# Interface edits in a minibinder against a pyridoxamine 5'-phosphate oxidase domain protein

Target sequence: MNKKRLVGFLKKTELMYLATCVDGNPHVRCMALIYYENSIWCCSKSNRLKVLEIRQNDLIEICILTESKKDLGSIRGNGKAIIITDKKIRKKLSEKIPFFKAYWESPDDDDFTLIKLEINNFMFHDPDDKQFYSISYPQERRKYVPTQSIGTSKPSVSHLTRGR

Starting binder sequence: MDEGIRFLSDRFGEHSDRLNVLILRSHRRAGVSDRSLARVLVDFARRLLRDYRAGNVRPSAGAARLSPADAARALERFIREYARRHGRR

Computed backbone of the complex, before any changes:
Amino acid sequence: MNKKRLVGFLKKTELMYLATCVDGNPHVRCMALIYYENSIWCCSKSNRLKVLEIRQNDLIEICILTESKKDLGSIRGNGKAIIITDKKIRKKLSEKIPFFKAYWESPDDDDFTLIKLEINNFMFHDPDDKQFYSISYPQERRKYVPTQSIGTSKPSVSHLTRGR
Amino acid sequence: MDEGIRFLSDRFGEHSDRLNVLILRSHRRAGVSDRSLARVLVDFARRLLRDYRAGNVRPSAGAARLSPADAARALERFIREYARRHGRR
Repeated sequence: MNKKRLVGFLKKTELMYLATCVDGNPHVRCMALIYYENSIWCCSKSNRLKVLEIRQNDLIEICILTESKKDLGSIRGNGKAIIITDKKIRKKLSEKIPFFKAYWESPDDDDFTLIKLEINNFMFHDPDDKQFYSISYPQERRKYVPTQSIGTSKPSVSHLTRGR
Repeated sequence: MDEGIRFLSDRFGEHSDRLNVLILRSHRRAGVSDRSLARVLVDFARRLLRDYRAGNVRPSAGAARLSPADAARALERFIREYARRHGRR
């Protein structure tokens, strides 16, 4: 139930806040949230500071405000930003980005940076029951390189406050 | 490419993330038409103009840097011309 509610918010949310960190300095901005194939995506022109930051440090966190008729809640998650170079994936996602043609004529444009956010666990503050849930979220299959560091996403709520 | 999106993204690129959220929201909630897009772009430009007049924003580094006064004048011209071409108030 709570996983279905989480996905419901992800499918209808347009805005997320994306945090990056470079040299111990946090940076945050709003991003258009693209939800597709059980994954969260975003994009940017390739020379933006956020892209340079992600290339230097791929550890990220997102925050989404949730709202229902009853109250406010939130969704937080941390993980990695993956810059996608696969031409088939870029083409497919370009068709799901309503503002794509405003910036780029082709998914092959080098100025088009497509980012997949790999977040394994979410901290969901449900606006209806006001309870906190730690929810595992399945990723699309890919080869993983195991990496552990302070600020890495963990599967439990007790570890979410460490990644700030 | 829409001429308003091109103007805003080229001259005010650091604000484009907010604009993209607003376009996505408009598309999902009300459907897409040329009139609804024009309203989003004009409303966004008016918000930027207010911020530049108040000294609350810095010019984008993506193009030739404009003084806050020059940025405000460019936004005023855009709002007047784009609104005239793309719809009624």

The target is a pyridoxamine 5'-phosphate oxidase N-terminal domain-containing protein from a Cloacimonadota bacterium, and the binder has 89 residues. The target site includes nonpolar strand residues (L15, M31, A32, I34), a loop-to-helix stretch (P98 to Y103) and charged side chains (E14, K45, R48, K50).

All structures and binding effects described here are computed predictions, not measurements. Each variant is compared with the parent sequence, the best design so far, and its edits are carried forward only if it does better.

## M1I/L24F/R29K

Binder M1 begins the chain, and L24 and R29 lie in helix 2. Their contacts are unknown because the starting design cannot be placed reliably on the target. The M1I/L24F/R29K variant is predicted to bind worse and is dropped. It also lacks a reliable placement, so no contact explains the decline.

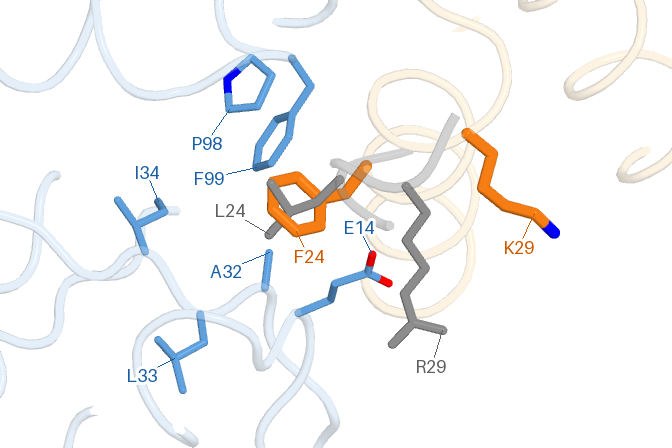
L24F and R29K near target E14, A32, L33, I34, P98 and F99, with old side chains gray, new ones orange and target residues blue. Here and below, any dashes link polar atoms that lie close in one sampled model; the text follows the consensus of the predictions, so the two can differ.

## L24F/R25N

The aromatic edit at binder L24 recurs, now with removal of the neighboring positive charge; neither residue has defined contacts. With L24F/R25N in place, predicted binding is weaker than for the parent sequence. The pose remains uncertain, and L24F, though common to both variants, is not tested alone.

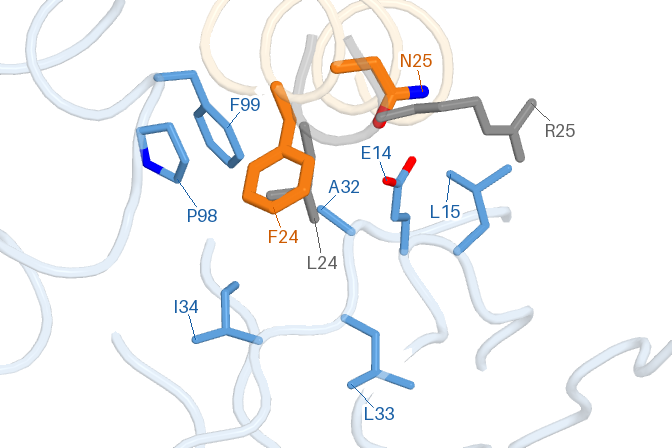
L24F and R25N with target E14, L15, A32, I34, P98 and F99.

## G13P/V32G/G62E

These edits alter binder loop residues G13 and V32 and helix 4 residue G62, all without assignable contacts. Provided G13P/V32G/G62E is present, the binder's hold is expected to tighten, and all three edits are kept.

A defined pose emerges. Binder P13 grazes target R48, E62 grazes target R48 and L49, and G32 has no lasting contact. Such light contacts suggest a conformational benefit, perhaps from replacing flexible glycines, but no single edit can be credited.

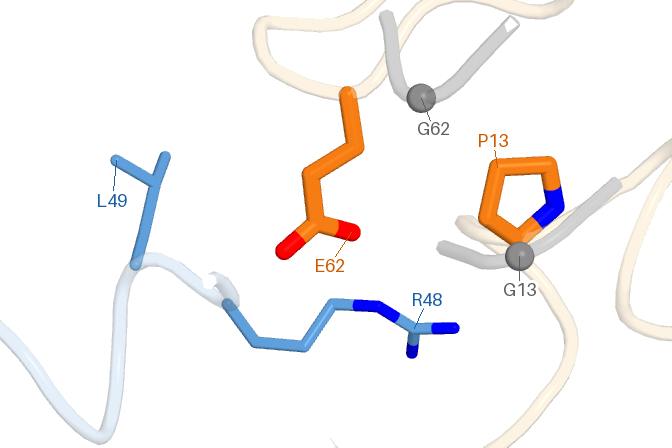
G13P and G62E beside target R48 and L49.

## R6E/H27F

Binder R6, in helix 1, hydrogen-bonds to the backbone of target A102, while H27, in helix 2, rests against target P98. The R6E/H27F variant is predicted to bind far worse and is discarded. The pose becomes uncertain. Glutamate cannot donate arginine's hydrogen bond, and phenylalanine is bulkier and less polar than histidine, so either edit could contribute.

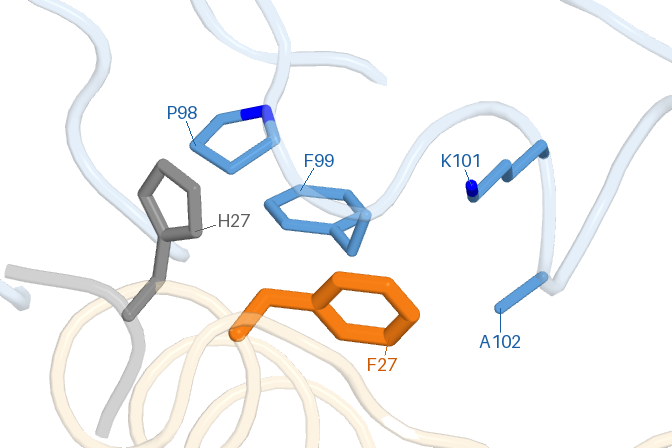
H27F near target P98, F99, K101 and A102.

## R6W/N20D/S60W

Binder R6 bonds to target A102, and loop residue S60 has no stable partner. N20, in helix 2, lies against target F99 and Y103 and hydrogen-bonds to the latter. With R6W/N20D/S60W in place, modelled binding is weaker than for the parent sequence. No dependable pose remains. Burying aspartate's charge against aromatic rings may be costly, although the tryptophans confound that reading.

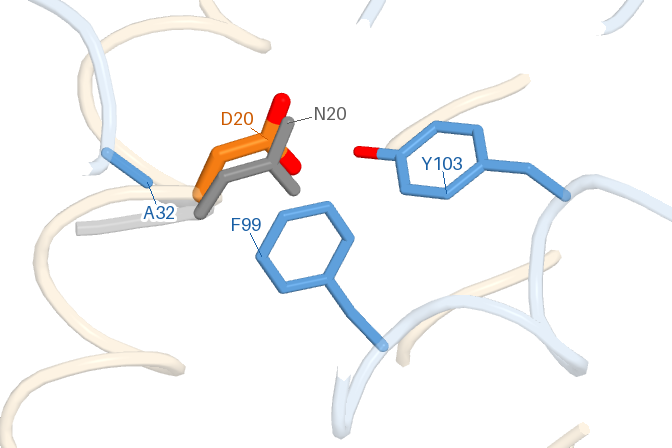
N20D, with the variant laid onto the parent sequence's pose, near target A32, F99 and Y103.

## P59L

Binder P59 sits in a loop with no persistent target contact. With P59L present, the binder's predicted hold is about unchanged, so proline stays. Leucine finds no partner either, which probably explains the indifference.

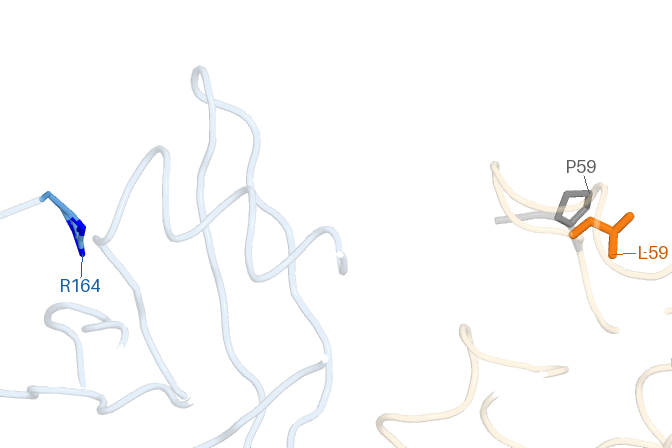
P59L with target R164.

## P13Q

Binder loop residue P13 only brushes target R48. The P13Q variant shows neither gain nor loss in predicted binding.

Glutamine lies against target R48 and L49 and hydrogen-bonds to the L49 backbone. The pose shifts: binder D2 leaves target K101 and A102 for contact with Y103 and salt bridges to K45 and R48, while binder I5 loses target A102. The gains and losses appear to cancel.

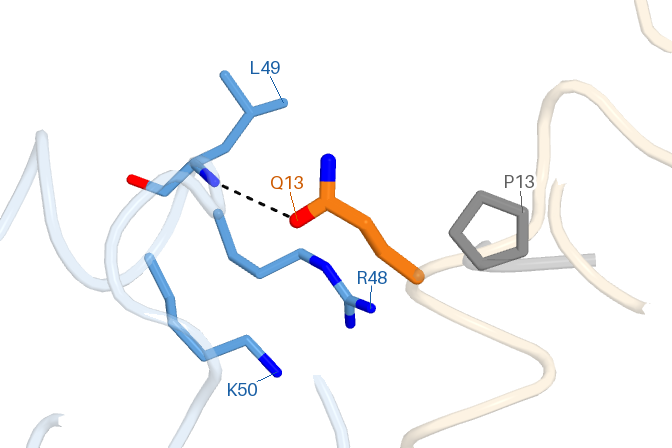
P13Q beside target R48, L49 and K50.

## D2K/H27L

Binder D2, in helix 1, contacts target K101 and A102, and H27 meets target P98. With D2K/H27L in place, computed binding is weaker than for the parent sequence. The binder can no longer be placed reliably. The new lysine may repel target K101, or leucine may fit target P98 less well than a flat ring does.

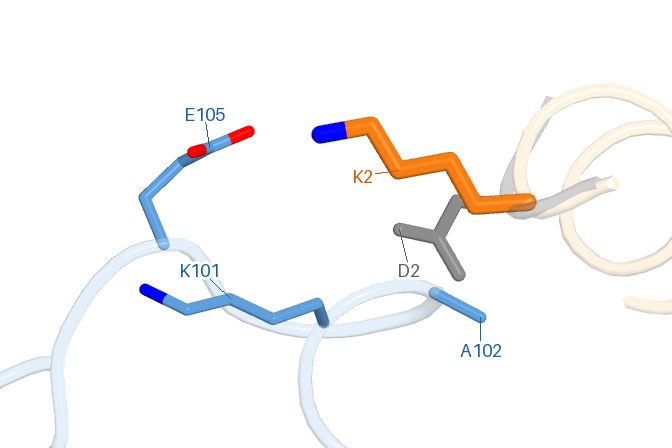
D2K near target K101, A102 and E105.

## S16N/R58N

Binder S16, in helix 2, hydrogen-bonds to target R48, whereas loop residue R58 has no lasting contact. Given S16N/R58N, the binder's hold is expected to stay about the same.

N16 now leans on target Y103, and N58 remains unengaged. Binder M1 replaces D2 against target K101 and A102, binder R6 loses its hydrogen bond, and the P13 backbone gains one to target R48. This looks like an even exchange.

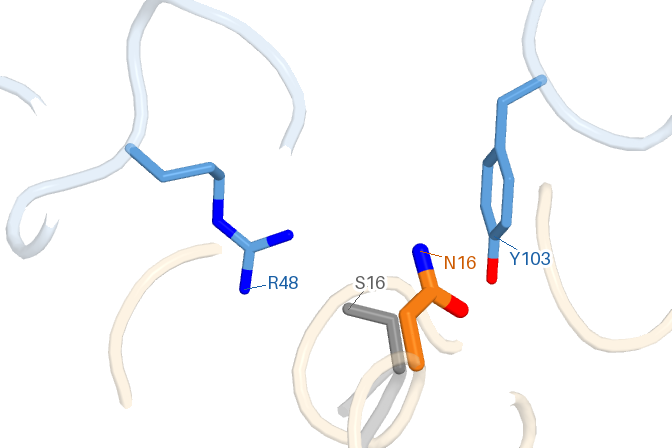
S16N with target R48 and Y103.

## R6Y/R29K

Binder R6 bonds to the target A102 backbone, and R29 forms a salt bridge with target E14. The R6Y/R29K variant is predicted to bind worse and is dropped. Its pose is unresolved. Since lysine preserves the charge at position 29, tyrosine is the likelier cause, though neither edit is isolated.

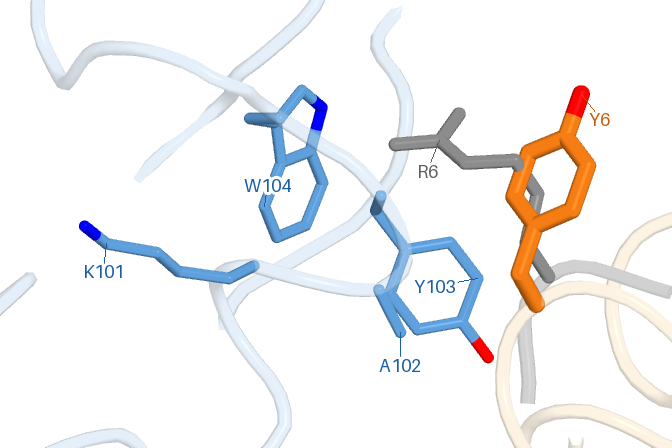
R6Y near target K101, A102, Y103 and W104.

## P13S

Serine replaces binder P13, which lightly touches target R48. With P13S in place, predicted binding is weaker than for the parent sequence.

Serine keeps that light touch, binder M1 displaces D2, and R6 loses its bond to target A102. S16N/R58N tolerates the same losses, so they are not a sufficient explanation. Serine may offer neither proline's rigidity nor glutamine's compensating contacts.

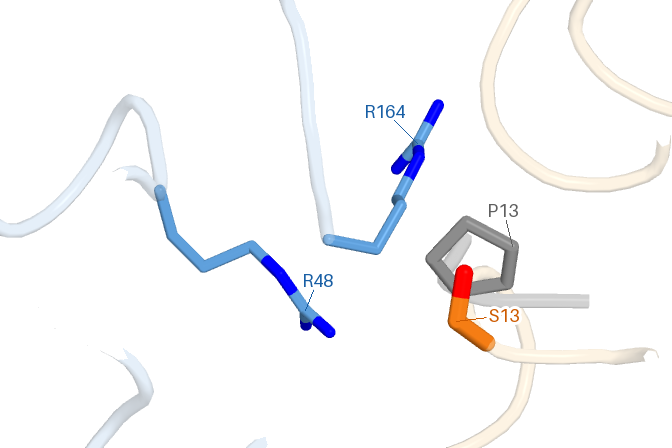
P13S with target R48 and R164.

## D2E/R25L

Binder D2 contacts target K101 and A102, while R25, in helix 2, lies along target E14 and forms a salt bridge with it. Provided D2E/R25L is present, the modelled hold stays about level.

E2 still meets target K101, and L25 still meets target E14, without the charge pairing. Salt bridges from binder D10 to target K45 and from R29 to target E14 also disappear. Binder E62 may compensate by settling against target L49 and bonding to its backbone.

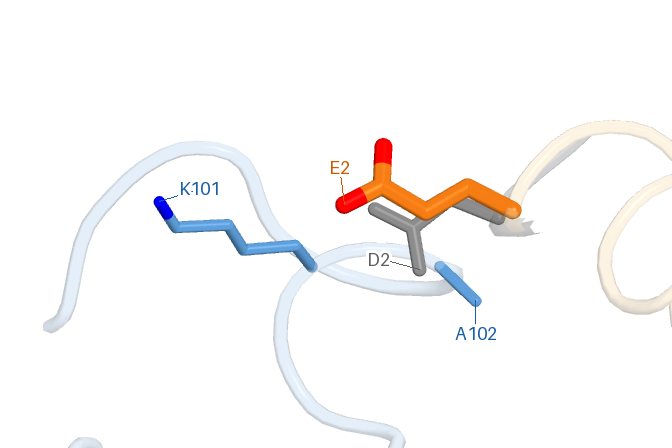
D2E beside target K101 and A102.

## R6K

This edit shortens binder R6, the hydrogen-bond donor to target A102, while retaining its charge. The R6K variant is predicted to bind about as well as the parent sequence. Lysine only skims target A102, so the bond seems dispensable. A flexible cation may suit this position, although the acidic and aromatic replacements all came with other edits.

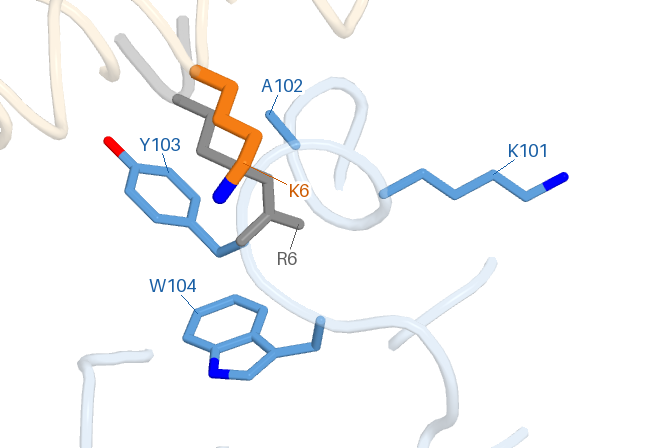
R6K near target K101, A102, Y103 and W104.

## D51E

Binder D51, in helix 3, makes no sustained target contact. With D51E in place, predicted binding is stronger than for the parent sequence, and the edit is kept. E51 is equally unengaged, so contacts do not explain the gain. Glutamate's greater helix propensity may stabilize the fold.

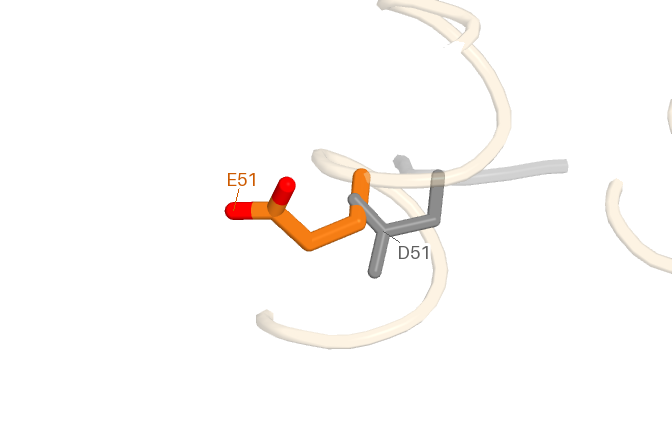
D51E, with no target residue close enough to draw.

## R11L/R18E

Binder R11, in helix 1, has no stable target partner, and R18, in helix 2, grazes target C30. Given R11L/R18E, the binder's hold is expected to tighten greatly, and both edits are carried forward.

L11 remains unengaged and E18 still grazes target C30, but hydrogen bonds appear from binder S9 to target Y103 and from the P13 backbone to target R48. Reducing the arginine-rich binder's positive charge plausibly eases repulsion from this basic site. The two contributions cannot be separated.

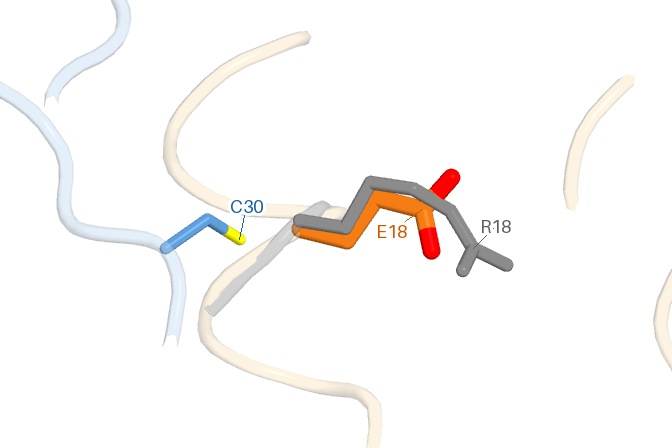
R18E beside target C30.

## R25P

Binder R25 lies against target E14 and pairs with its charge. The R25P variant is predicted to bind far worse and is discarded.

P25 makes no lasting contact. Binder D2 loses target K101, and R6 and P13 lose their hydrogen bonds, while M1 reaches target E105 and S9 bonds to target R48. Because leucine is tolerated here alongside D2E, distortion of helix 2 by proline is a likelier cause than the missing charge.

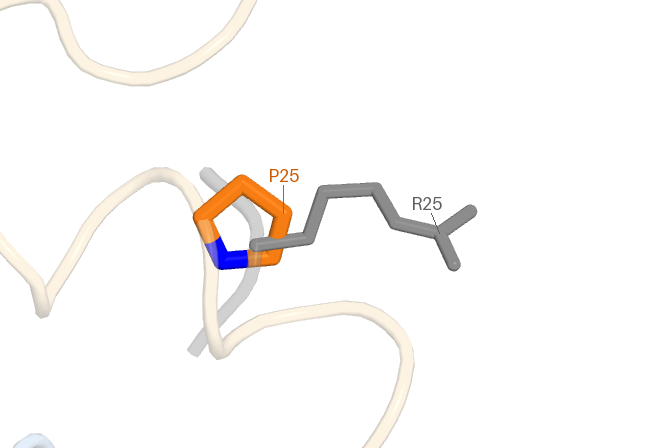
R25P, with the old binder laid onto the new pose and no target residue close enough to draw.

## G13P/V32G/G62E/D51E/R11L/R18E

The best design carries these six edits. It has a confidently modelled interface and is predicted to bind far better than the starting design.

Final binder sequence: MDEGIRFLSDLFPEHSDELNVLILRSHRRAGGSDRSLARVLVDFARRLLREYRAGNVRPSAEAARLSPADAARALERFIREYARRHGRR

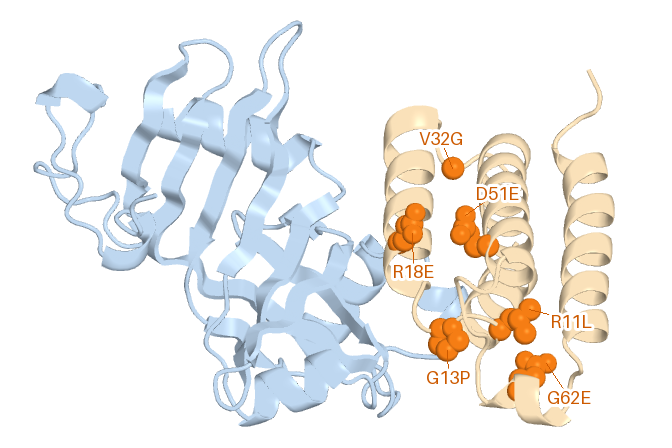
The final complex, with the target pale blue, the binder pale orange and side chains that differ from the start as orange spheres.

## What the predictions favor

Binder helix 2 carries most of the modelled interface. Nonpolar V21, I23 and L24 cover target L15, M31, A32, I34, P98 and F99, flanked by neutral, polar N20 at target Y103 and the H27 ring at target P98. Binder R25, R28 and R29 supply positive charge around target E14.

In helix 1, binder D2, nonpolar I5, basic R6 and small, polar S9 engage target K101 to Y103. Acidic binder D10 and D17 pair with target K45 and K50, while binder S16 and the P13 backbone bond to target R48. Several of these positions are never edited, so their preferences rest on the structure alone.

The predictions favor preserving this face, with arginine or lysine at binder position 6 and proline or glutamine at 13. They disfavor proline at 25 and serine at 13 and, less certainly, lysine at 2, aspartate at 20, phenylalanine at 24 and nonpolar replacements at 27. All retained edits lie at or beyond the interface edge, suggesting that this target favors a well-ordered binder with less surplus positive charge.